# Reading a nanobody interface with a LuxR-type helix-turn-helix domain

The target, an HTH luxR-type domain-containing protein from Bacillaceae: MITLTPKEQEVLQRIAEDKTNNDISEELGISKRTVEHHISSIIRKLNVDSRVGAVVIAIKIGLLHI

The starting nanobody: QVQLQESGGGLVQAGGSLRLSCAASGNLSNVLLEGWYRQAPGKEREFVAGIYRGGSTAYADSVKGRFTISRDNAKNTVYLQMNSLKPEDTAVYYCAVFKYASSRSREIKDYWGQGTQVTVSS

Predicted starting complex, target first:
């Protein structure tokens, strides 16, 4: 069963809002490297090849609403 | 480019079970996700269950513990076992496939079946 962590969910939501890694880093109070690690984990978990693909699939399966 | 054929719908009493099938044909390269969606009259189509090529699954909260998605790779067929059916499960059920358009593209294409009616009576 695919499960995003709470932090991964927060990061994915901001990707869907077209925010940069710098924006996400500032808003969540985490380093840009940590943001990159979350994005990589999301991409792997959703079996896609990009952050945009991650948003598309997450919407399709109800993990993300916009 | 992908053709999907649902079967197994019908009328069933509350508490009963049904098994839906979705046979896929055509260009099945680069599939990301295969899934089931449903649409009740006057409502938007909603996600029910999905399965990735590696076997990982996802379920809507409303069906967790009652529905099970599975795949027979040899037959290119995805199943939805629906147990403990409720009148709220009444809908047209659609099979869907999401895939990359080609090995060189990150565009995600969706393909849909014609739908099969499931009616759960009190």
């Amino acid at each position: 069963m695919i499960t995003l962590t709470p932090k991964e969910q927060e990061v994915l939501q901001r990707i869907a809002e077209d925010k940069t890694n710098n924006d996400i880093s500032e808003e969540l109070g985490i380093s840009k490297r940590t943001v990159e690690h979350h994005i990589s984990s999301i991409i792997r978990k959703l079996n896609v090849d990009s952050r945009v693909g991650a948003v598309v699939i997450a919407i399709k399966i109800g993990l993300l609403h916009i | 480019q992908v053709q999907l054929q649902e079967s197994g719908g019908g009328l069933v009493q509350a508490g009963g079970s049904l098994r839906l099938s979705c046979a896929a044909s055509g260009n099945l390269s680069n599939v990301l996700l295969e899934g089931w969606y449903r649409q009740a009259p006057g409502k938007e189509r909603e996600f029910v269950a999905g399965i990735y090529r590696g076997g990982s699954t996802a379920y809507a909260d409303s069906v967790k513990g009652r529905f099970t998605i599975s795949r027979d790779n040899a037959k290119n067929t995805v199943y939805l076992q629906m147990n403990s059916l409720k009148p709220e499960d009444t809908a047209v059920y659609y099979c869907a496939v999401f895939k990359y358009a080609s090995s060189r593209s990150r565009e995600i294409k969706d393909y849909w079946g014609q739908g099969t009616q499931v009616t759960v009576s009190s």

The site combines the target's helical residues Lys45, Leu46, Gly53, Val56, Ile57, Lys60 and Ile61 with its loop residues Met1, Ile2, Asn47, Val48 and Asp49. Numbering runs sequentially along each chain, without an antibody scheme.

All structures and binding outcomes here are computational estimates, and none has been measured. Each variant changes the nanobody and is compared with the reference, the best design so far, beginning with the starting sequence.

## Tyrosine 100 to aspartate, arginine 106 to proline, isoleucine 108 to alanine

Q: In CDR3, Tyr100 and Arg106 lie against target Asp49 and hydrogen-bond to its backbone, while Ile108 touches target Val56 and Ile57. What happens when all three change?

A: The variant is far less likely to bind, by the model, and has no reliable pose. Charge repulsion, a constrained loop or lost hydrophobic contact could each contribute.

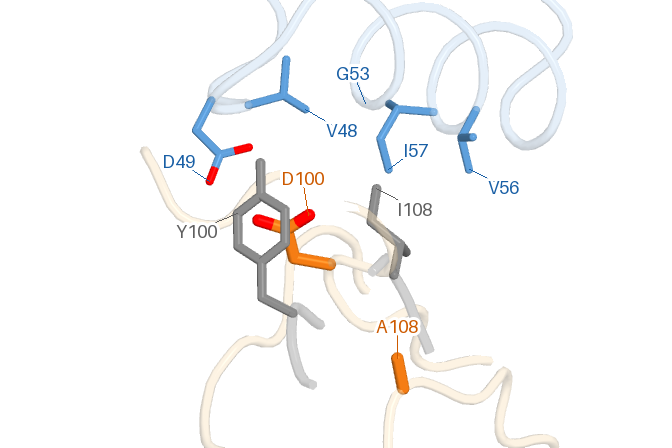
Tyrosine 100 to aspartate and isoleucine 108 to alanine near target Asp49, Val56 and Ile57, with old side chains gray, new ones orange and target residues blue. In every panel, a dashed line is a polar contact in that particular model; the text counts only contacts that most of the models share.

## Tyrosine 100 to phenylalanine

Q: Tyr100 rests on target Asp49 and bonds to its backbone. What does removing just the hydroxyl do?

A: The predicted effect is strongly negative. No dependable pose emerges, which suggests that the ring needs its hydrogen-bonding tip.

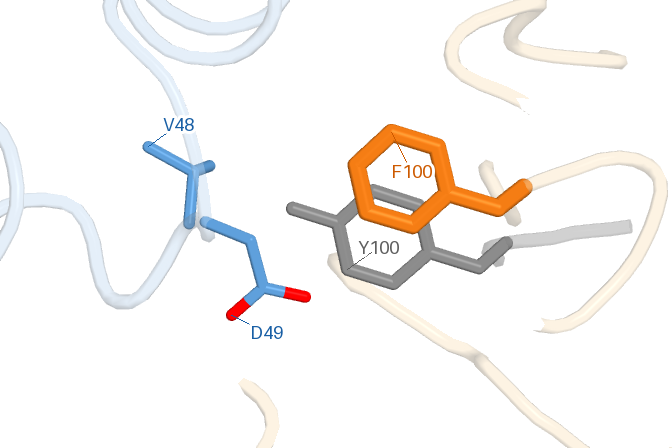
Tyrosine 100 to phenylalanine beside target Val48 and Asp49.

## Isoleucine 108 to asparagine

Q: Ile108 sits against target Val56 and Ile57. How does a polar amide fare there?

A: It is predicted to destabilize the complex greatly, leaving the binder's placement uncertain. Asparagine probably sheds water poorly against this hydrocarbon surface.

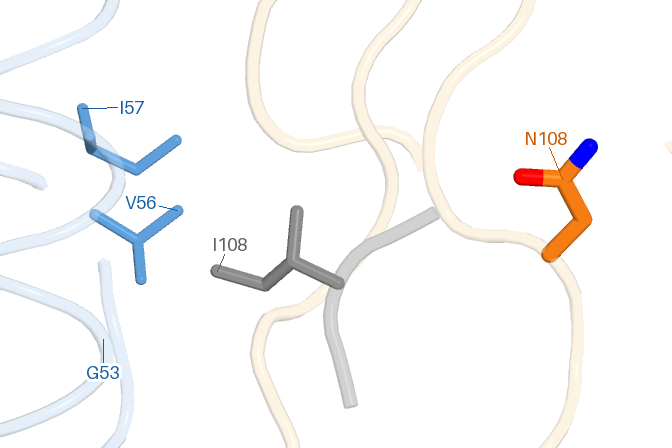
Isoleucine 108 to asparagine, overlaid on the earlier pose, near target Val56 and Ile57.

## Tyrosine 100 to isoleucine

Q: What if a branched aliphatic side chain replaces the Tyr100 ring that meets target Asp49?

A: Predicted affinity is much lower, with no trustworthy pose. Isoleucine lacks both the reach and the hydroxyl that this contact seems to need.

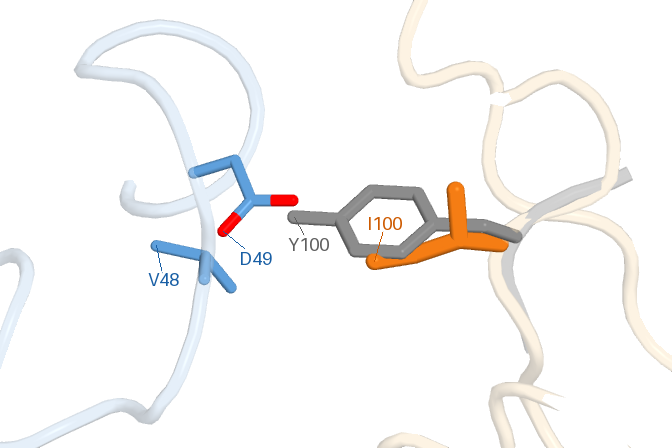
Tyrosine 100 to isoleucine, overlaid on the earlier pose, near target Val48 and Asp49.

## Aspartate 110 to glutamate

Q: Asp110 in CDR3 has no steady target contact. What does lengthening it do?

A: Predicted affinity is about the same, and the reference stays. Glu110 forms a salt bridge with target Lys60, while binder Arg106 shifts its packing from target Asp49 to Ser50. The new charge pair may gain little in competition with water.

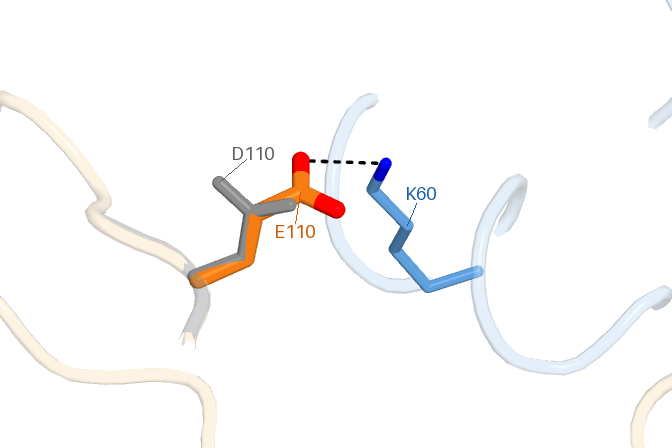
Aspartate 110 to glutamate beside target Lys60.

## Tyrosine 100 to tryptophan

Q: How does a larger aromatic compare with Tyr100 at target Asp49?

A: The change is expected to hurt badly, and the model cannot settle on a pose. Tryptophan can donate a hydrogen bond, but its bulk and donor geometry presumably fit poorly.

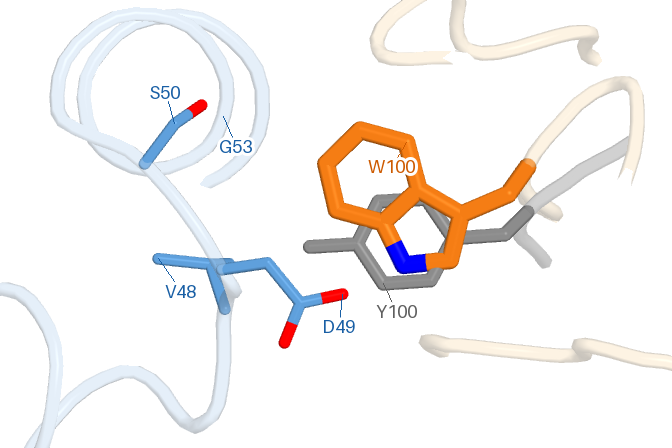
Tyrosine 100 to tryptophan near target Val48, Asp49, Ser50 and Gly53.

## Threonine 57 to aspartate

Q: Thr57 in CDR2 makes a backbone-to-backbone hydrogen bond with target Ile2. What does an acidic side chain do here?

A: The predicted effect is strongly positive, and this variant becomes the reference. Asp57 only grazes target Met1 and Ile2. However, binder Arg53 gains hydrogen bonds to the backbone and side chain of target Asn47, and binder Tyr52 trades that residue for target Ile61. The benefit may therefore come from CDR2 settling differently.

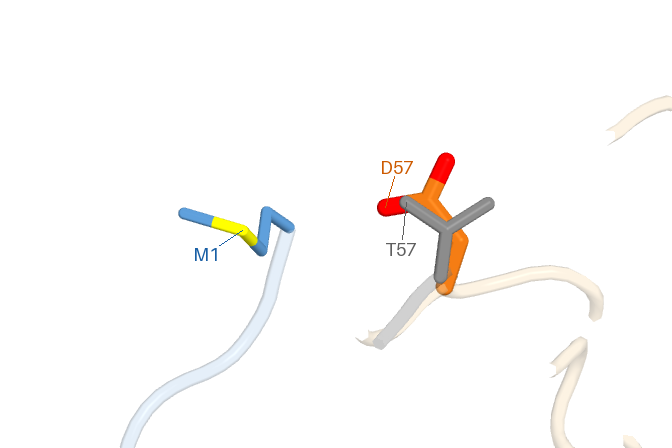
Threonine 57 to aspartate beside target Met1.

## Arginine 53 to glutamate

Q: Arg53 in CDR2 packs and hydrogen-bonds with target Asn47 and forms a salt bridge with target Asp49. What follows from reversing its charge?

A: Predicted affinity falls sharply. Glu53 merely brushes target Asn47, and binder Leu32, Leu33 and Tyr52 lose contacts with target Ile57 or Ile61. Losing the bridge and facing like charges plausibly unseats the neighbouring residues.

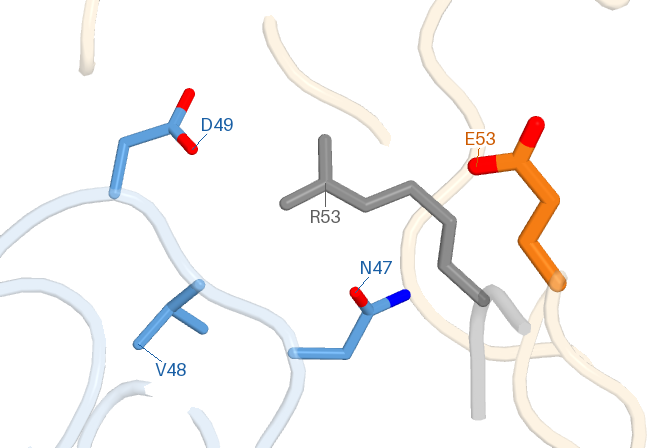
Arginine 53 to glutamate near target Asn47 and Asp49.

## Tyrosine 100 to lysine

Q: Tyr100 now bonds to both the backbone and side chain of target Asp49. How does a positive charge compare?

A: By the model, the variant is much less likely to bind. Lys100 forms a salt bridge with target Asp49, but binder Arg106 stops packing there and Ile108 leaves target Ile57. Charge pairing apparently cannot replace the ring's packing and backbone bond.

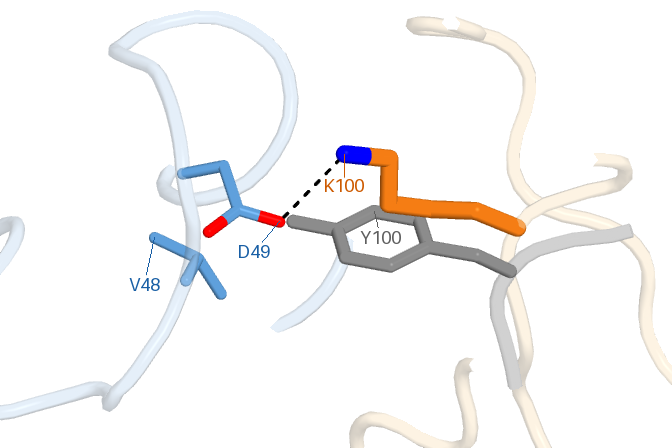
Tyrosine 100 to lysine beside target Val48 and Asp49.

## Leucine 32 to threonine, tyrosine 52 to phenylalanine, tyrosine 100 to serine

Q: Leu32 in CDR1 touches target Ile57, Tyr52 in CDR2 touches target Leu46 and Ile61, and Tyr100 holds target Asp49. What do these changes do together?

A: They are predicted to destabilize the complex substantially. Thr32 keeps its contact and Phe52 touches more of the target, but Ser100 has no steady partner, and binder Arg53 and Arg106 lose interactions with target Asp49. Serine is a plausible cause, given the earlier changes at 100, though it is not isolated.

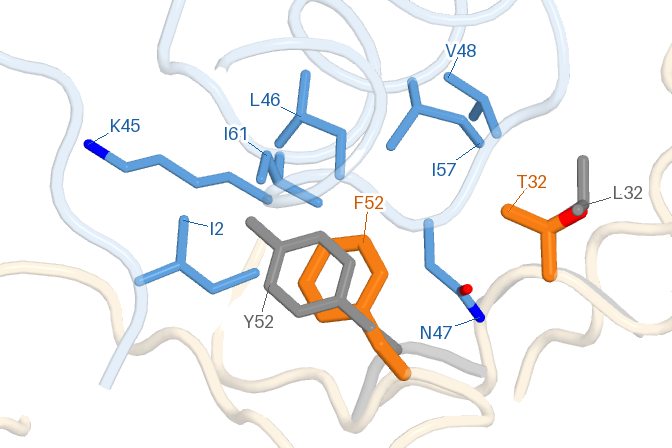
Tyrosine 52 to phenylalanine and leucine 32 to threonine near target Ile2, Leu46, Ile57 and Ile61.

## Leucine 33 to glutamine

Q: Leu33 in CDR1 leans on target Ile61. What happens when it becomes polar?

A: The predicted effect is heavily negative, and no convincing pose results. An amide is probably a poor partner for this hydrophobic helix face.

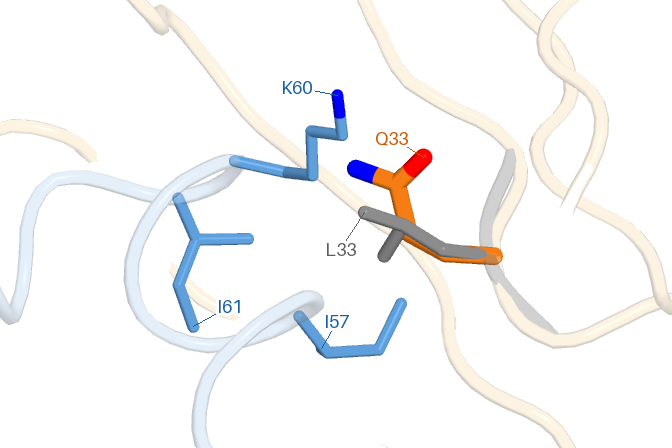
Leucine 33 to glutamine, overlaid on the earlier pose, near target Ile57, Lys60 and Ile61.

## Arginine 53 to leucine

Q: Arg53 links target Asn47 and Asp49. How does a hydrophobic replacement fare?

A: It is expected to hurt considerably. Leu53 finds no lasting contact, and binder Leu33 and Tyr52 leave target Ile61. Since leucine is uncharged, losing arginine's polar bonds seems costly even without repulsion.

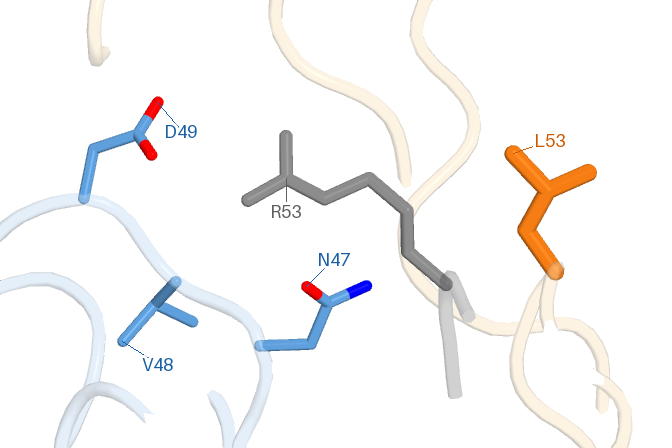
Arginine 53 to leucine near target Asn47 and Asp49.

## Arginine 53 to tyrosine

Q: What if a hydroxyl-bearing ring takes Arg53's place by target Asn47 and Asp49?

A: Predicted affinity is far lower. Tyr53 makes no consistent contact, and binder Tyr100 loses its bond to the target Asp49 side chain. Arginine's flexible reach and charged donor group appear hard to imitate.

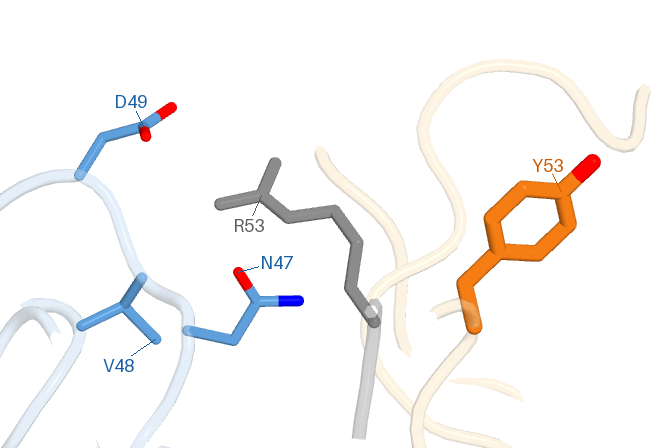
Arginine 53 to tyrosine near target Asn47 and Asp49.

## Aspartate 57 to glutamate, phenylalanine 98 to glutamate, arginine 106 to asparagine

Q: Asp57 skims target Met1 and Ile2, while CDR3's Phe98 and Arg106 lie against target Lys60 and Asp49, respectively. What is the combined effect?

A: The model finds binding far less likely. Glu57 remains marginal, Glu98 still touches target Lys60, and Asn106 only just reaches target Ser50. Binder Asp110 gains a salt bridge to target Lys60, but Tyr37 loses its packing there. Weakened packing may matter, though no single change can be blamed.

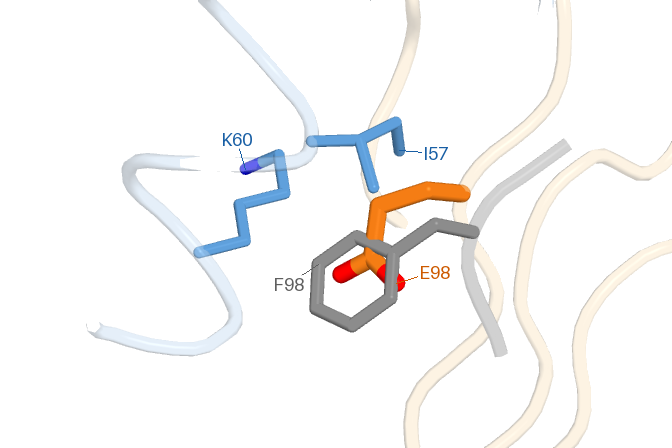
Phenylalanine 98 to glutamate near target Ile57 and Lys60.

## Tyrosine 100 to glutamine

Q: Tyr100 combines packing and hydrogen bonding at target Asp49. How does a flexible amide compare?

A: A large destabilization is predicted. Gln100 bonds to the target Asp49 side chain but lacks the backbone bond and packing, and binder Arg106 loses its packing too. Hydrogen bonding alone seems insufficient.

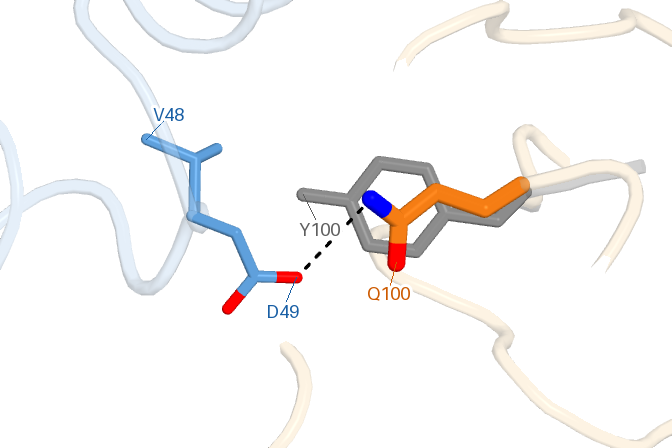
Tyrosine 100 to glutamine beside target Val48 and Asp49.

## Tyrosine 52 to phenylalanine

Q: Tyr52 contacts target Leu46 and Ile61. What does this change do by itself?

A: It is expected to help, and the variant becomes the reference. Phe52 keeps those contacts and adds target Ile2 and Ile57. Without a hydroxyl to accommodate, the ring probably nestles better among these hydrocarbons. The earlier predicted loss involving Phe52 thus likely came from its companion changes.

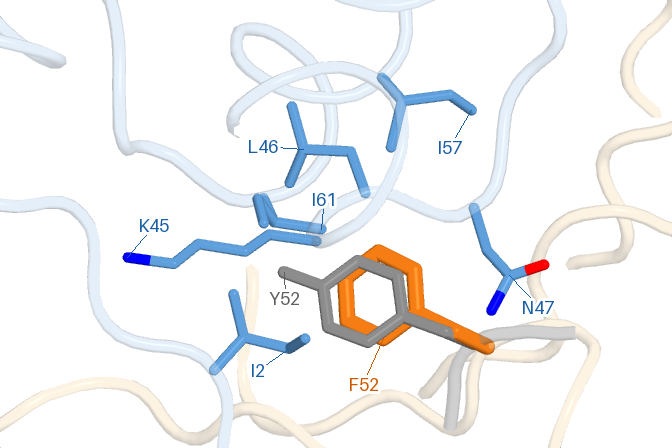
Tyrosine 52 to phenylalanine among target Ile2, Leu46, Ile57 and Ile61.

## Glutamate 34 to threonine, aspartate 57 to threonine, tyrosine 59 to phenylalanine

Q: Glu34 in CDR1 has no steady target contact. In CDR2, Asp57 now bonds to the backbones of target Met1 and Ile2, and Tyr59 scarcely touches that methionine. How does this combination fare?

A: Predicted affinity is higher, making this the reference. Thr34 has no steady contact either, Thr57 keeps the backbone bond to target Ile2, and Phe59 packs against target Met1. Binder Gly54 and Ser56 gain hydrogen bonds to target Asn47, although Arg53 loses one and Leu32 and Leu33 lose helix contacts. Closer CDR2 engagement may explain the gain, but no change is isolated. Threonine's return suggests that aspartate's value at 57 depends on context.

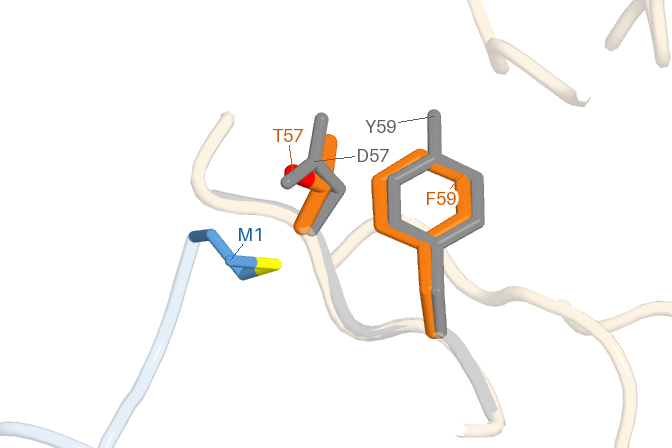
Aspartate 57 to threonine and tyrosine 59 to phenylalanine near target Met1.

## Isoleucine 108 to threonine

Q: Ile108 covers target Val56 and Ile57. What does a smaller, polar, similarly branched residue do?

A: The predicted effect is negative. Thr108 retains target Val56 but loses Ile57, despite a new salt bridge between binder Asp110 and target Lys60. As with asparagine, reduced hydrophobic cover is the likely cost.

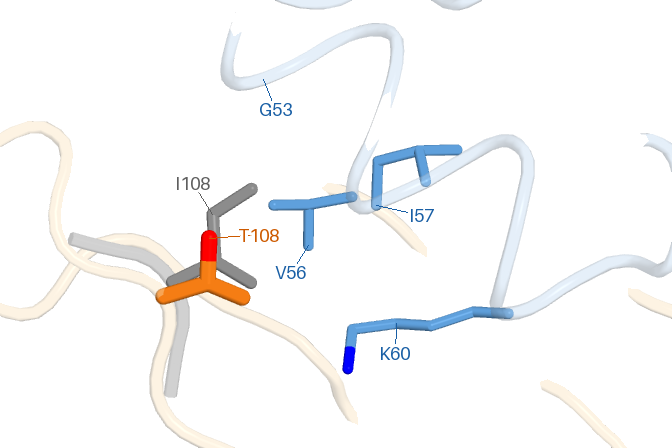
Isoleucine 108 to threonine near target Val56, Ile57 and Lys60.

## The resulting design

The best design overall is: QVQLQESGGGLVQAGGSLRLSCAASGNLSNVLLTGWYRQAPGKEREFVAGIFRGGSTAFADSVKGRFTISRDNAKNTVYLQMNSLKPEDTAVYYCAVFKYASSRSREIKDYWGQGTQVTVSS

It carries glutamate 34 to threonine, tyrosine 52 to phenylalanine and tyrosine 59 to phenylalanine, with position 57 back at threonine. It has a confidently modelled interface and much higher predicted affinity than the start.

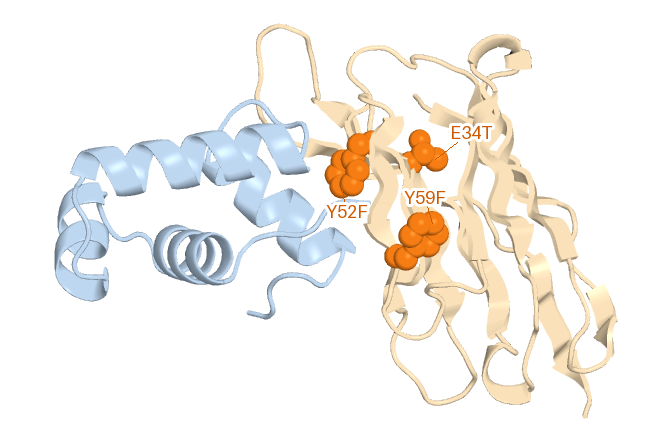
The final complex, with the target pale blue, the binder pale orange and side chains differing from the start as orange spheres.

## What this target wants from a binder

At the target's Asn47 and Asp49, the predictions favor binder Arg53 and Tyr100: a long cationic donor and a ring tipped with a hydroxyl. Every replacement tried at either position sharply lowers predicted affinity. Binder Gly54, Ser56 and Arg106 support this polar region.

On the hydrophobic surface, they favor Phe52 among target Ile2, Leu46, Ile57 and Ile61, with nonpolar Leu33 and Ile108 against the helix. Binder Phe47 also meets target Ile61, and Tyr37 and Phe98 meet target Lys60, though none is changed alone. At the target's N-terminus, the favored design pairs backbones through Thr57 and packs Phe59 against target Met1.

The predictions argue against polar residues at binder positions 33 and 108, and against giving up packing to gain a salt bridge.